# Mutating an antibody Fv against a PemK/MazF family toxin

The binder covered a proline-rich loop near the target's C-terminus, the helix following it, and parts of neighbouring loops. The target was a type II toxin-antitoxin system PemK/MazF family toxin from Actinomycetes.

Target sequence: MPARGDVAWASMDPTVGREQAKHRQWLVLSEPALHRARGLIIAVPLTHTDRGWSTRVNLTPSGTSPTVAMCEQVKSMSLTRITRVDPAPYPVQLVNQVHEILTLLTGGR

Starting Fv: VH: QITLKESGPTLVKPTQTLTLTCTFSGFSLSTRGMGVSWIRQPPGKALEWLALIHSLGQKFNNPSLKSRLTVTKDTSKNQVVLTMTNMDPVDTATYYCARTERYIPFDYWGQGTLVTVSS VL: DIQMTQSPSSLSTSVGDRVTITCRASQGVSNELAWYQQKPGKAPKLLIYEASTLQSGVASRFSGSGSGTDFTFTISSLQPEDVATYFCQQYYSTHLTFGQGTKLEIK

Structure prediction before any mutation:
């Protein structure tokens, strides 16, 4: 069962435009209670191309290739789309940075 | 039983580089959600967080000290190493290492080591 | 930076009294707030995390409450062994910060 801060591999079918359709990593933002009750996660996709956009959060581990959360592409998805979970989660502080950007994107103060 | 212990020099001259090692047992940094942090406390003063290294390799440094701090880990030896450059008498403090578990902040602490910076 | 301000900075009270210490964050920290006890010459001991969750092995007379910016730590009935300095600490941001501490004494 994925938890907040876990990195899950999943695919989404294209819907409209340039939404994330490929098999890729997703940072889980939702709590396990939602996952158990509804069979869903809420997550943001990760990319290894850092373009410096203000809607993106840099998650890059020291000494590694860029890893960036694409906060504007947040989605809910079925647990059945998850193929695996990476061995180590991100620290809660980085997940909180993603939460802050999502709050701004959704009109929060 | 979870334990952490700080080791390194107790006396350092101004401008020298301090290197402290945290050796721990009863947990591993290869375990998901684990981290180790360095915290210091000048005599009679408040705690000041210095750095954190997480099992995934993420590092957080105190922004006011970030150019002076390096934190590294050796997972096979159960060690985390703090390096702090250009030491000054104001850096005299007890230095602690402490564990972070996934959702719990510093739940286990070392006993601390007093580092004195003077001529 | 998220500054943590504790009140009071020191207090002296009697065995059996209720003790209340407050901690205010300069920005919201959700429930990611911890309380520590530190006795002279010793490392801090974690008492409470997630604002109100009691750490394993900690006496039930200790409690915490609050969320966001305003947090309260309470000792329901002060015991002699509770003489210490108490710190709050936020772990919401990538710059972890502590309150300045509250020194608790018995009169």
């Amino acid at each position: 069962m994925p938890a907040r801060g876990d990195v899950a591999w999943a695919s989404m079918d294209p819907t409209v435009g340039r939404e994330q359709a490929k098999h890729r990593q997703w940072l889980v933002l939702s709590e396990p209670a939602l996952h158990r009750a509804r069979g869903l996660i809420i997550a943001v996709p990760l990319t290894h191309t850092d373009r410096g956009w203000s809607t993106r959060v840099n998650l890059t581990p020291s000494g590694t290739s860029p890893t960036v959360a694409m906060c504007e592409q947040v989605k809910s998805m079925s647990l059945t789309r998850i193929t695996r979970v990476d061995p180590a989660p991100y620290p809660v502080q980085l997940v909180n940075q993603v939460h802050e950007i999502l709050t701004l994107l959704t009109g929060g103060r | 039983q979870i334990t952490l212990k700080e080791s390194g020099p107790t006396l350092v001259k101004p401008t020298q580089t301090l290197t402290l090692t945290c050796t721990f047992s009863g947990f591993s940094l290869s375990t998901r959600g684990m981290g180790v942090s360095w915290i210091r406390q000048p005599p009679g003063k408040a705690l000041e967080w210095l750095a954190l290294i997480h099992s995934l390799g993420q590092k957080f440094n105190n922004p006011s000290l970030k150019s002076r701090l390096t934190v590294t880990k050796d997972t096979s030896k159960n060690q985390v190493v703090l390096t702090m450059t250009n030491m000054d008498p104001v850096d005299t403090a007890t230095y602690y290492c402490a564990r972070t578990e996934r959702y719990i902040p510093f739940d286990y602490w070392g006993q601390g080591t007093l580092v004195t910076v003077s001529s | 930076d998220i500054q943590m301000t504790q009140s009071p900075s020191s207090l002296s009270t009697s065995v059996g009294d209720r003790v209340t210490i407050t901690c205010r964050a300069s920005q919201g920290v959700s429930n990611e707030l911890a309380w520590y006890q530190q006795k002279p010459g010793k490392a801090p001991k974690l008492l409470i995390y997630e604002a109100s969750t009691l750490q394993s092995g900690v006496a039930s007379r200790f409690s915490g409450s609050g969320s966001g910016t305003d947090f309260t730590f309470t000792i329901s009935s002060l015991q002699p062994e509770d003489v210490a300095t108490y710190f709050c600490q936020q772990y919401y941001s990538t710059h972890l910060t502590f309150g300045q501490g509250t020194k608790l004494e018995i009169k």

All structures and outcomes here came from computation, not experiment. HC and LC denote the binder's heavy and light chains, each numbered sequentially rather than by an antibody scheme.

## Trial 1: HC p.Arg32Thr and LC p.Glu32Asp

With HC p.Arg32Thr and LC p.Glu32Asp installed, the Fv was predicted to be a better binder than the start. In CDR-H1, arginine had formed a salt bridge with target Asp6, hydrogen-bonded to the Pro87 backbone and touched Pro89. Threonine instead rested against target Pro87 and Ala88. In CDR-L1, the shorter aspartate kept the hydrogen bond to target Asn96, while LC Thr94 lost contact with target Gln93. These contacts did not readily explain the gain, and neither mutation was isolated. Both entered the running best.

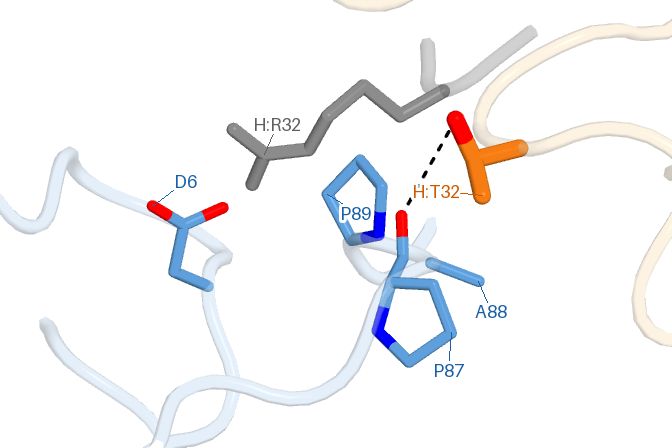
HC p.Arg32Thr, with the old side chain gray, the new one orange, and target Asp6, Pro87, Ala88 and Pro89 blue. Dashes in these pictures mark polar contacts in a single prediction; only those that persist from model to model count as bonds in the text.

## Trial 2: HC p.Gly33Asn

For HC p.Gly33Asn, the predicted outcome was a loss of affinity. This CDR-H1 glycine had only grazed target Pro89, whereas asparagine packed against it. A polar amide may have been a poor partner for the nonpolar ring. Glycine stayed.

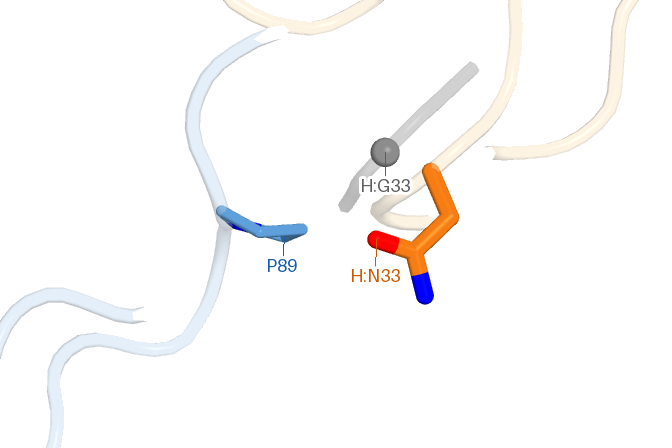
HC p.Gly33Asn beside target Pro89.

## Trial 3: LC p.Leu96Thr

In this binder, LC p.Leu96Thr was predicted to reduce binding sharply. The CDR-L3 leucine had made only marginal contact with target Gln93, yet the variant could not be placed reliably on the target. Leucine, which was retained, perhaps supported the binder's own loops in a way the smaller, polar threonine could not.

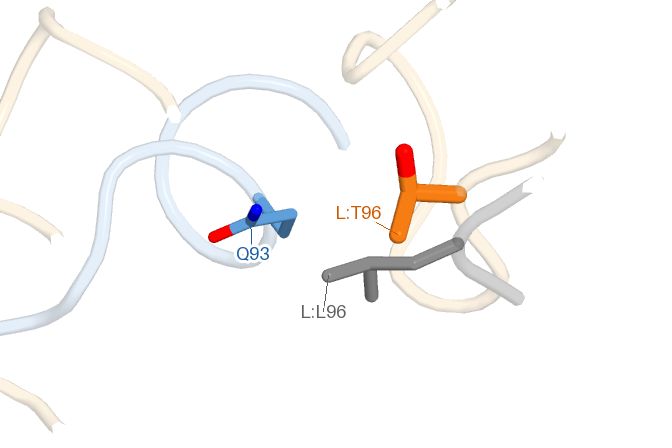
LC p.Leu96Thr near target Gln93.

## Trial 4: HC p.Tyr103Arg and LC p.Asp32Gly

For this binder, HC p.Tyr103Arg with LC p.Asp32Gly greatly hindered modelled binding. The CDR-H3 tyrosine had packed against target Arg4 and Val92 and hydrogen-bonded to the Arg4 backbone, while the aspartate had bonded to target Asn96. No trustworthy complex emerged to show what replaced those contacts, and both mutations were dropped.

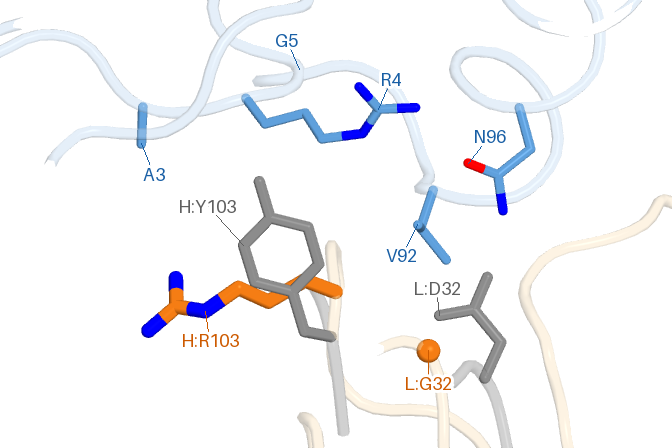
HC p.Tyr103Arg and LC p.Asp32Gly with target Arg4, Val92 and Asn96.

## Trial 5: HC p.Gly33Ala

With HC p.Gly33Ala installed, the Fv was predicted to bind about as well as the running best. Alanine turned glycine's glancing touch on target Pro89 into packing, but the added methyl brought no evident benefit and was not kept.

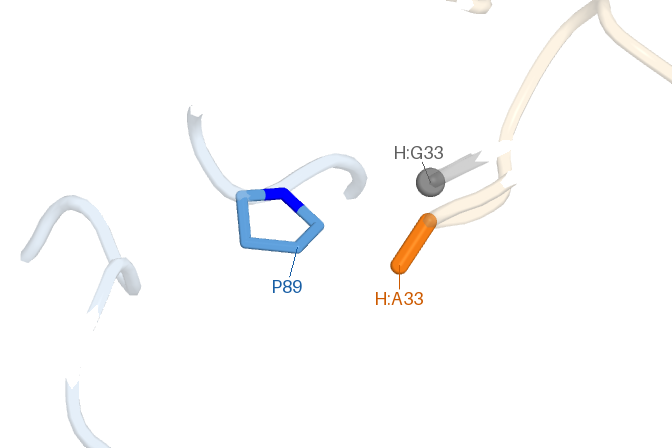
HC p.Gly33Ala beside target Pro89.

## Trial 6: HC p.Thr32Leu

The predicted outcome of HC p.Thr32Leu was a gain of affinity. Threonine had lain against target Pro87 and Ala88, whereas leucine reached Asp86 and Pro89. The longer nonpolar side chain plausibly fitted this proline-rich surface better.

Its neighbours adjusted too. HC His54 gained packing with target Tyr90, HC Leu56 moved from target Ala88 to Pro89, and HC Arg102 traded a hydrogen bond to the target Arg4 backbone for contact with Pro87. HC Gln58 left target Leu94. This design became the running best.

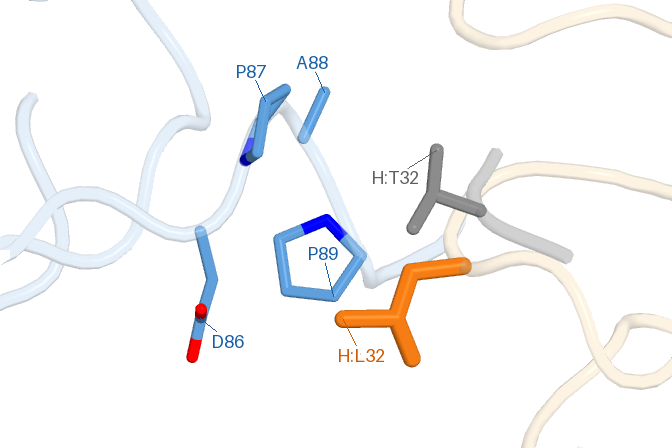
HC p.Thr32Leu along target Asp86, Pro87, Ala88 and Pro89.

## Trial 7: HC p.Gly33Ala

In this binder, now carrying HC Leu32, HC p.Gly33Ala strongly reduced predicted binding. Alanine again packed against target Pro89, but several recent gains disappeared: HC Leu32 on target Asp86, HC His54 on target Tyr90 and HC Arg102 on target Pro87. HC Gln58 returned to target Leu94, and HC Arg102 bonded to target Arg4 and Asp6. A methyl tolerated beside threonine may have disturbed the fit around leucine. It was rejected.

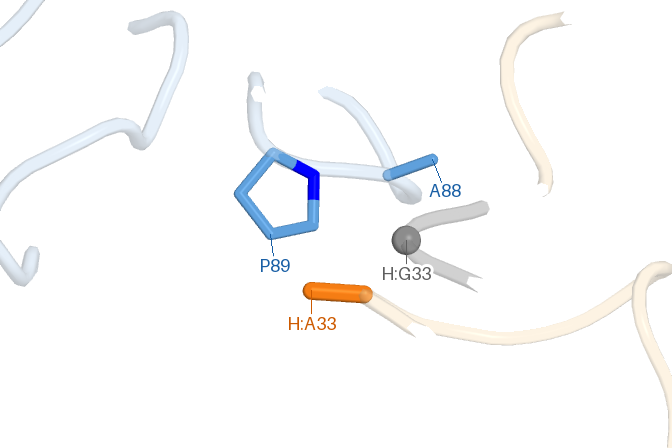
HC p.Gly33Ala with target Ala88 and Pro89.

## Trial 8: LC p.Asp32Ala

For this binder, LC p.Asp32Ala was computed to hinder binding severely. Alanine could not supply aspartate's hydrogen bond to target Asn96, and no dependable binding arrangement was found. This suggested that the position needed a side chain able to reach and bond with the target, which might also have mattered in trial 4. Aspartate stayed.

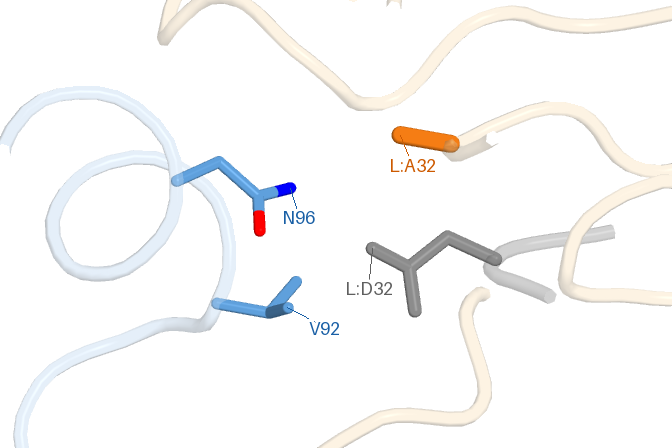
LC p.Asp32Ala near target Val92 and Asn96.

## Trial 9: HC p.Leu56Asp

With HC p.Leu56Asp installed, the Fv was predicted to be a far inferior binder. The CDR-H2 leucine had nestled among target Pro61, Pro89 and Tyr90. The variant docked differently, with aspartate against target Pro87 and Ala88 and hydrogen-bonded to the Ala88 backbone. The original nonpolar patch probably disfavoured a charge, and leucine was kept.

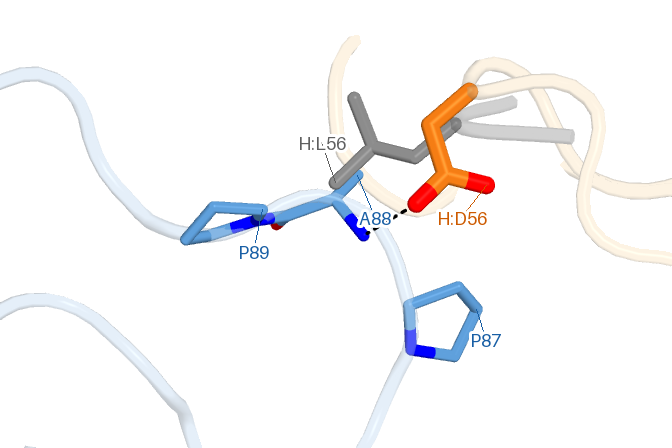
HC p.Leu56Asp with target Pro87, Ala88 and Pro89, the old binder laid onto the new pose.

## Trial 10: HC p.Gly33Ile and HC p.Phe60Gln

For HC p.Gly33Ile with HC p.Phe60Gln, the prediction was a large loss of affinity. Glycine had skimmed target Ala88 and Pro89, and the CDR-H2 phenylalanine had covered target Pro91 and Leu94. The variant had no reliable placement and was discarded. Crowding by isoleucine, loss of nonpolar packing, or both could have been responsible.

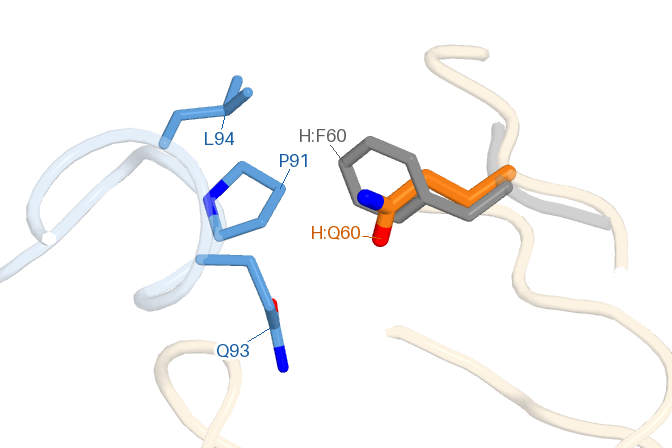
HC p.Phe60Gln laid onto the earlier pose, with target Pro91, Gln93 and Leu94.

## Trial 11: HC p.Ser55Gly and LC p.Tyr92Asn

In this binder, HC p.Ser55Gly plus LC p.Tyr92Asn was expected to reduce binding greatly. The CDR-H2 serine had scarcely met target Pro89. The CDR-L3 tyrosine had packed against target Asn96 and Glu100, hydrogen-bonding to Glu100 and, through its own backbone, to Asn96. Losing the ring seemed the likelier cause, but the mutations were not separated and the new complex was too uncertain to interpret. Neither was kept.

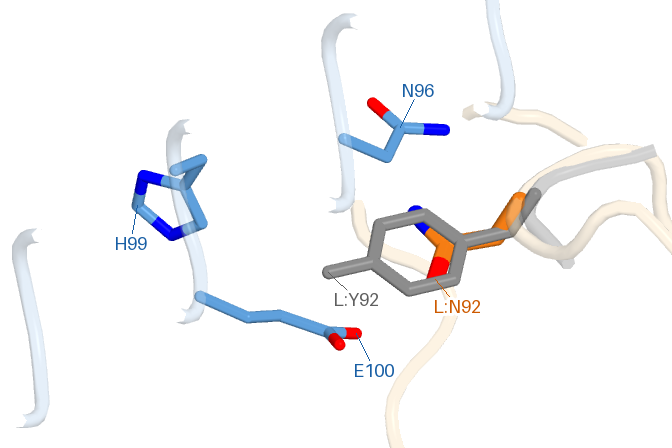
LC p.Tyr92Asn laid onto the earlier pose, with target Asn96, His99 and Glu100.

## Trial 12: HC p.Gly57Thr and LC p.Tyr91Trp

For this binder, HC p.Gly57Thr with LC p.Tyr91Trp badly hindered predicted binding. In CDR-H2, glycine had brushed target Ser62, whereas threonine packed against target Thr60 and bonded to it backbone to backbone. In CDR-L3, tryptophan kept tyrosine's backbone hydrogen bond to target Gln93 and added contact with Val92.

However, the binder shifted, and HC Leu32, His54 and Leu56 lost their respective contacts with target Asp86, Tyr90 and Pro89. Those losses may have outweighed the local gains. The running best was unchanged.

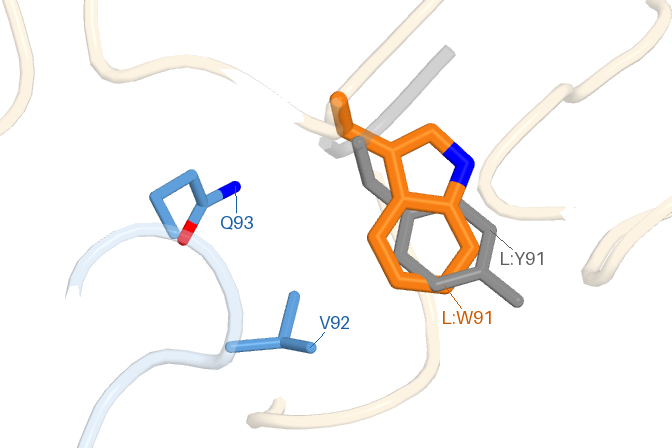
LC p.Tyr91Trp beside target Val92 and Gln93.

## Trial 13: HC p.Tyr103Phe and LC p.Ser93His

With HC p.Tyr103Phe and LC p.Ser93His installed, the Fv was modelled as a much poorer binder. Phenylalanine kept tyrosine's packing on target Gly5 and Val92 but exchanged Ala88 for Arg4. In CDR-L3, histidine, like serine, hardly reached target Gln93. These small changes did not explain so large a drop. Both mutations were set aside.

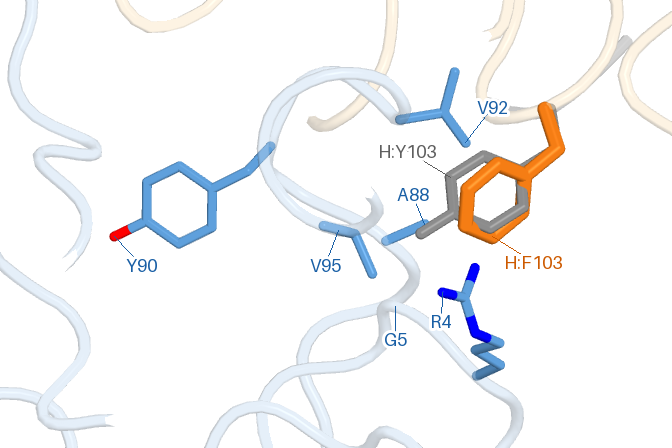
HC p.Tyr103Phe among target Arg4, Gly5, Ala88 and Val92.

## Trial 14: HC p.Leu56Trp and LC p.Tyr92Trp

The predicted outcome of HC p.Leu56Trp with LC p.Tyr92Trp was a steep loss of affinity. Leucine had fitted against target Pro61, Pro89 and Tyr90, and tyrosine against target Asn96 and Glu100. No convincing complex was obtained, so the pair was dropped. Either indole may have been too bulky, and the LC mutation also removed a hydrogen-bonding hydroxyl.

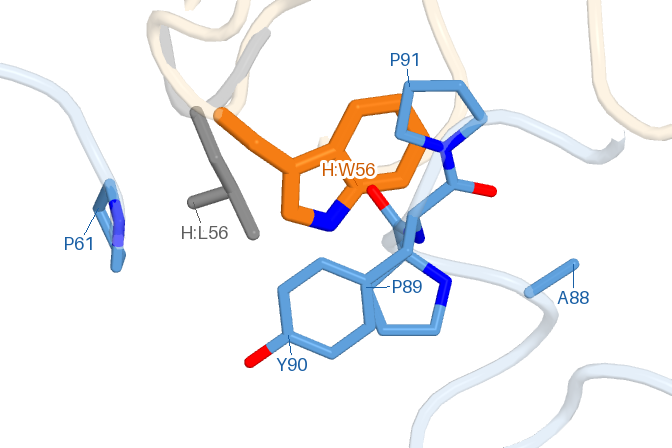
HC p.Leu56Trp laid onto the earlier pose, with target Pro61, Pro89 and Tyr90.

## Trial 15: HC p.Phe60Leu and LC p.Asp32Tyr

In this binder, HC p.Phe60Leu with LC p.Asp32Tyr boosted predicted binding. Leucine touched target Gln93, where phenylalanine had contacted Pro91 and Leu94. Tyrosine replaced aspartate's hydrogen bond to target Asn96 with one to Arg4, while packing against Val92 and Asn96.

Nearby, HC Gln58 met target Thr60 and switched its hydrogen bond from the Leu59 backbone to that of Pro89. HC Lys59 gained a backbone-to-backbone bond with target Pro61, which HC Leu56 no longer touched. Tyrosine's reach, a resettled CDR-H2, or both could have helped. The pair joined the running best.

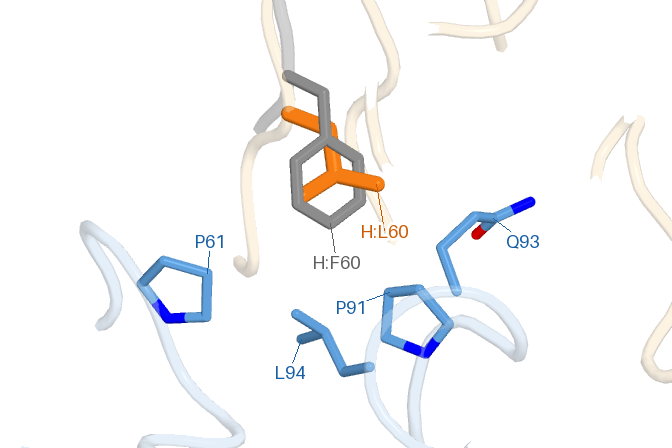
HC p.Phe60Leu with target Pro61, Pro91, Gln93 and Leu94.

## Trial 16: HC p.Gly33Ala and HC p.Tyr103Arg

For this binder, HC p.Gly33Ala with HC p.Tyr103Arg was predicted to be roughly binding-neutral. Where glycine had only skirted the proline-rich loop, alanine packed against target Ala88 and bonded to it backbone to backbone. Arginine formed a salt bridge with target Glu31, replacing tyrosine's packing on target Ala3 and Ala88 and its hydrogen bond to Asp6.

HC Leu32 gained target Pro87 and HC Arg102 paired with target Asp6, but the newly acquired contacts of HC Gln58 and Lys59 vanished. Gains and losses apparently cancelled, and neither mutation was adopted.

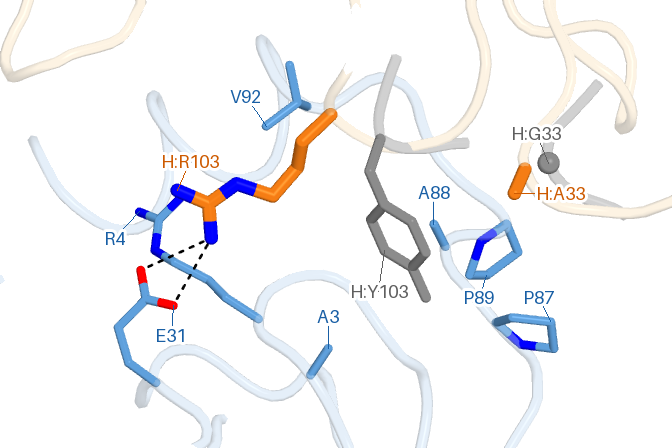
HC p.Tyr103Arg and HC p.Gly33Ala with target Ala3, Glu31, Ala88 and Pro89.

## The overall best design

The design from trial 15 was the best, with far better predicted binding than the start. It carried HC p.Arg32Leu, HC p.Phe60Leu and LC p.Glu32Tyr.

Final Fv: VH: QITLKESGPTLVKPTQTLTLTCTFSGFSLSTLGMGVSWIRQPPGKALEWLALIHSLGQKLNNPSLKSRLTVTKDTSKNQVVLTMTNMDPVDTATYYCARTERYIPFDYWGQGTLVTVSS VL: DIQMTQSPSSLSTSVGDRVTITCRASQGVSNYLAWYQQKPGKAPKLLIYEASTLQSGVASRFSGSGSGTDFTFTISSLQPEDVATYFCQQYYSTHLTFGQGTKLEIK

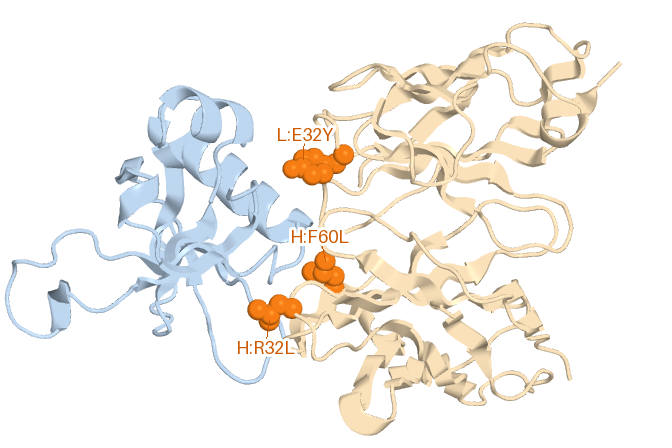
The final complex, with the target pale blue, the binder pale orange and the side chains that differ from the start as orange spheres.

## What this target wanted from a binder

The predictions favoured nonpolar packing along target Asp86 to Pro91, with leucine at HC 32 and HC 56 and support from HC His54. Along the target helix, they favoured LC Tyr92 against Asn96 and Glu100. At LC 32, side chains able to hydrogen-bond to the target fared best, and the top design combined tyrosine there with HC Leu60. LC Leu96 mattered despite its modest contact.

The predictions argued against aspartate at HC 56, alanine at LC 32 and threonine at LC 96. Tryptophans at HC 56, LC 91 and LC 92 also fared poorly, though only tested within pairs. Glycine was the safest choice at HC 33, where alanine's effect depended on the surrounding mutations. Overall, the predictions favoured preserving the fit across the proline-rich loop over simply adding contacts.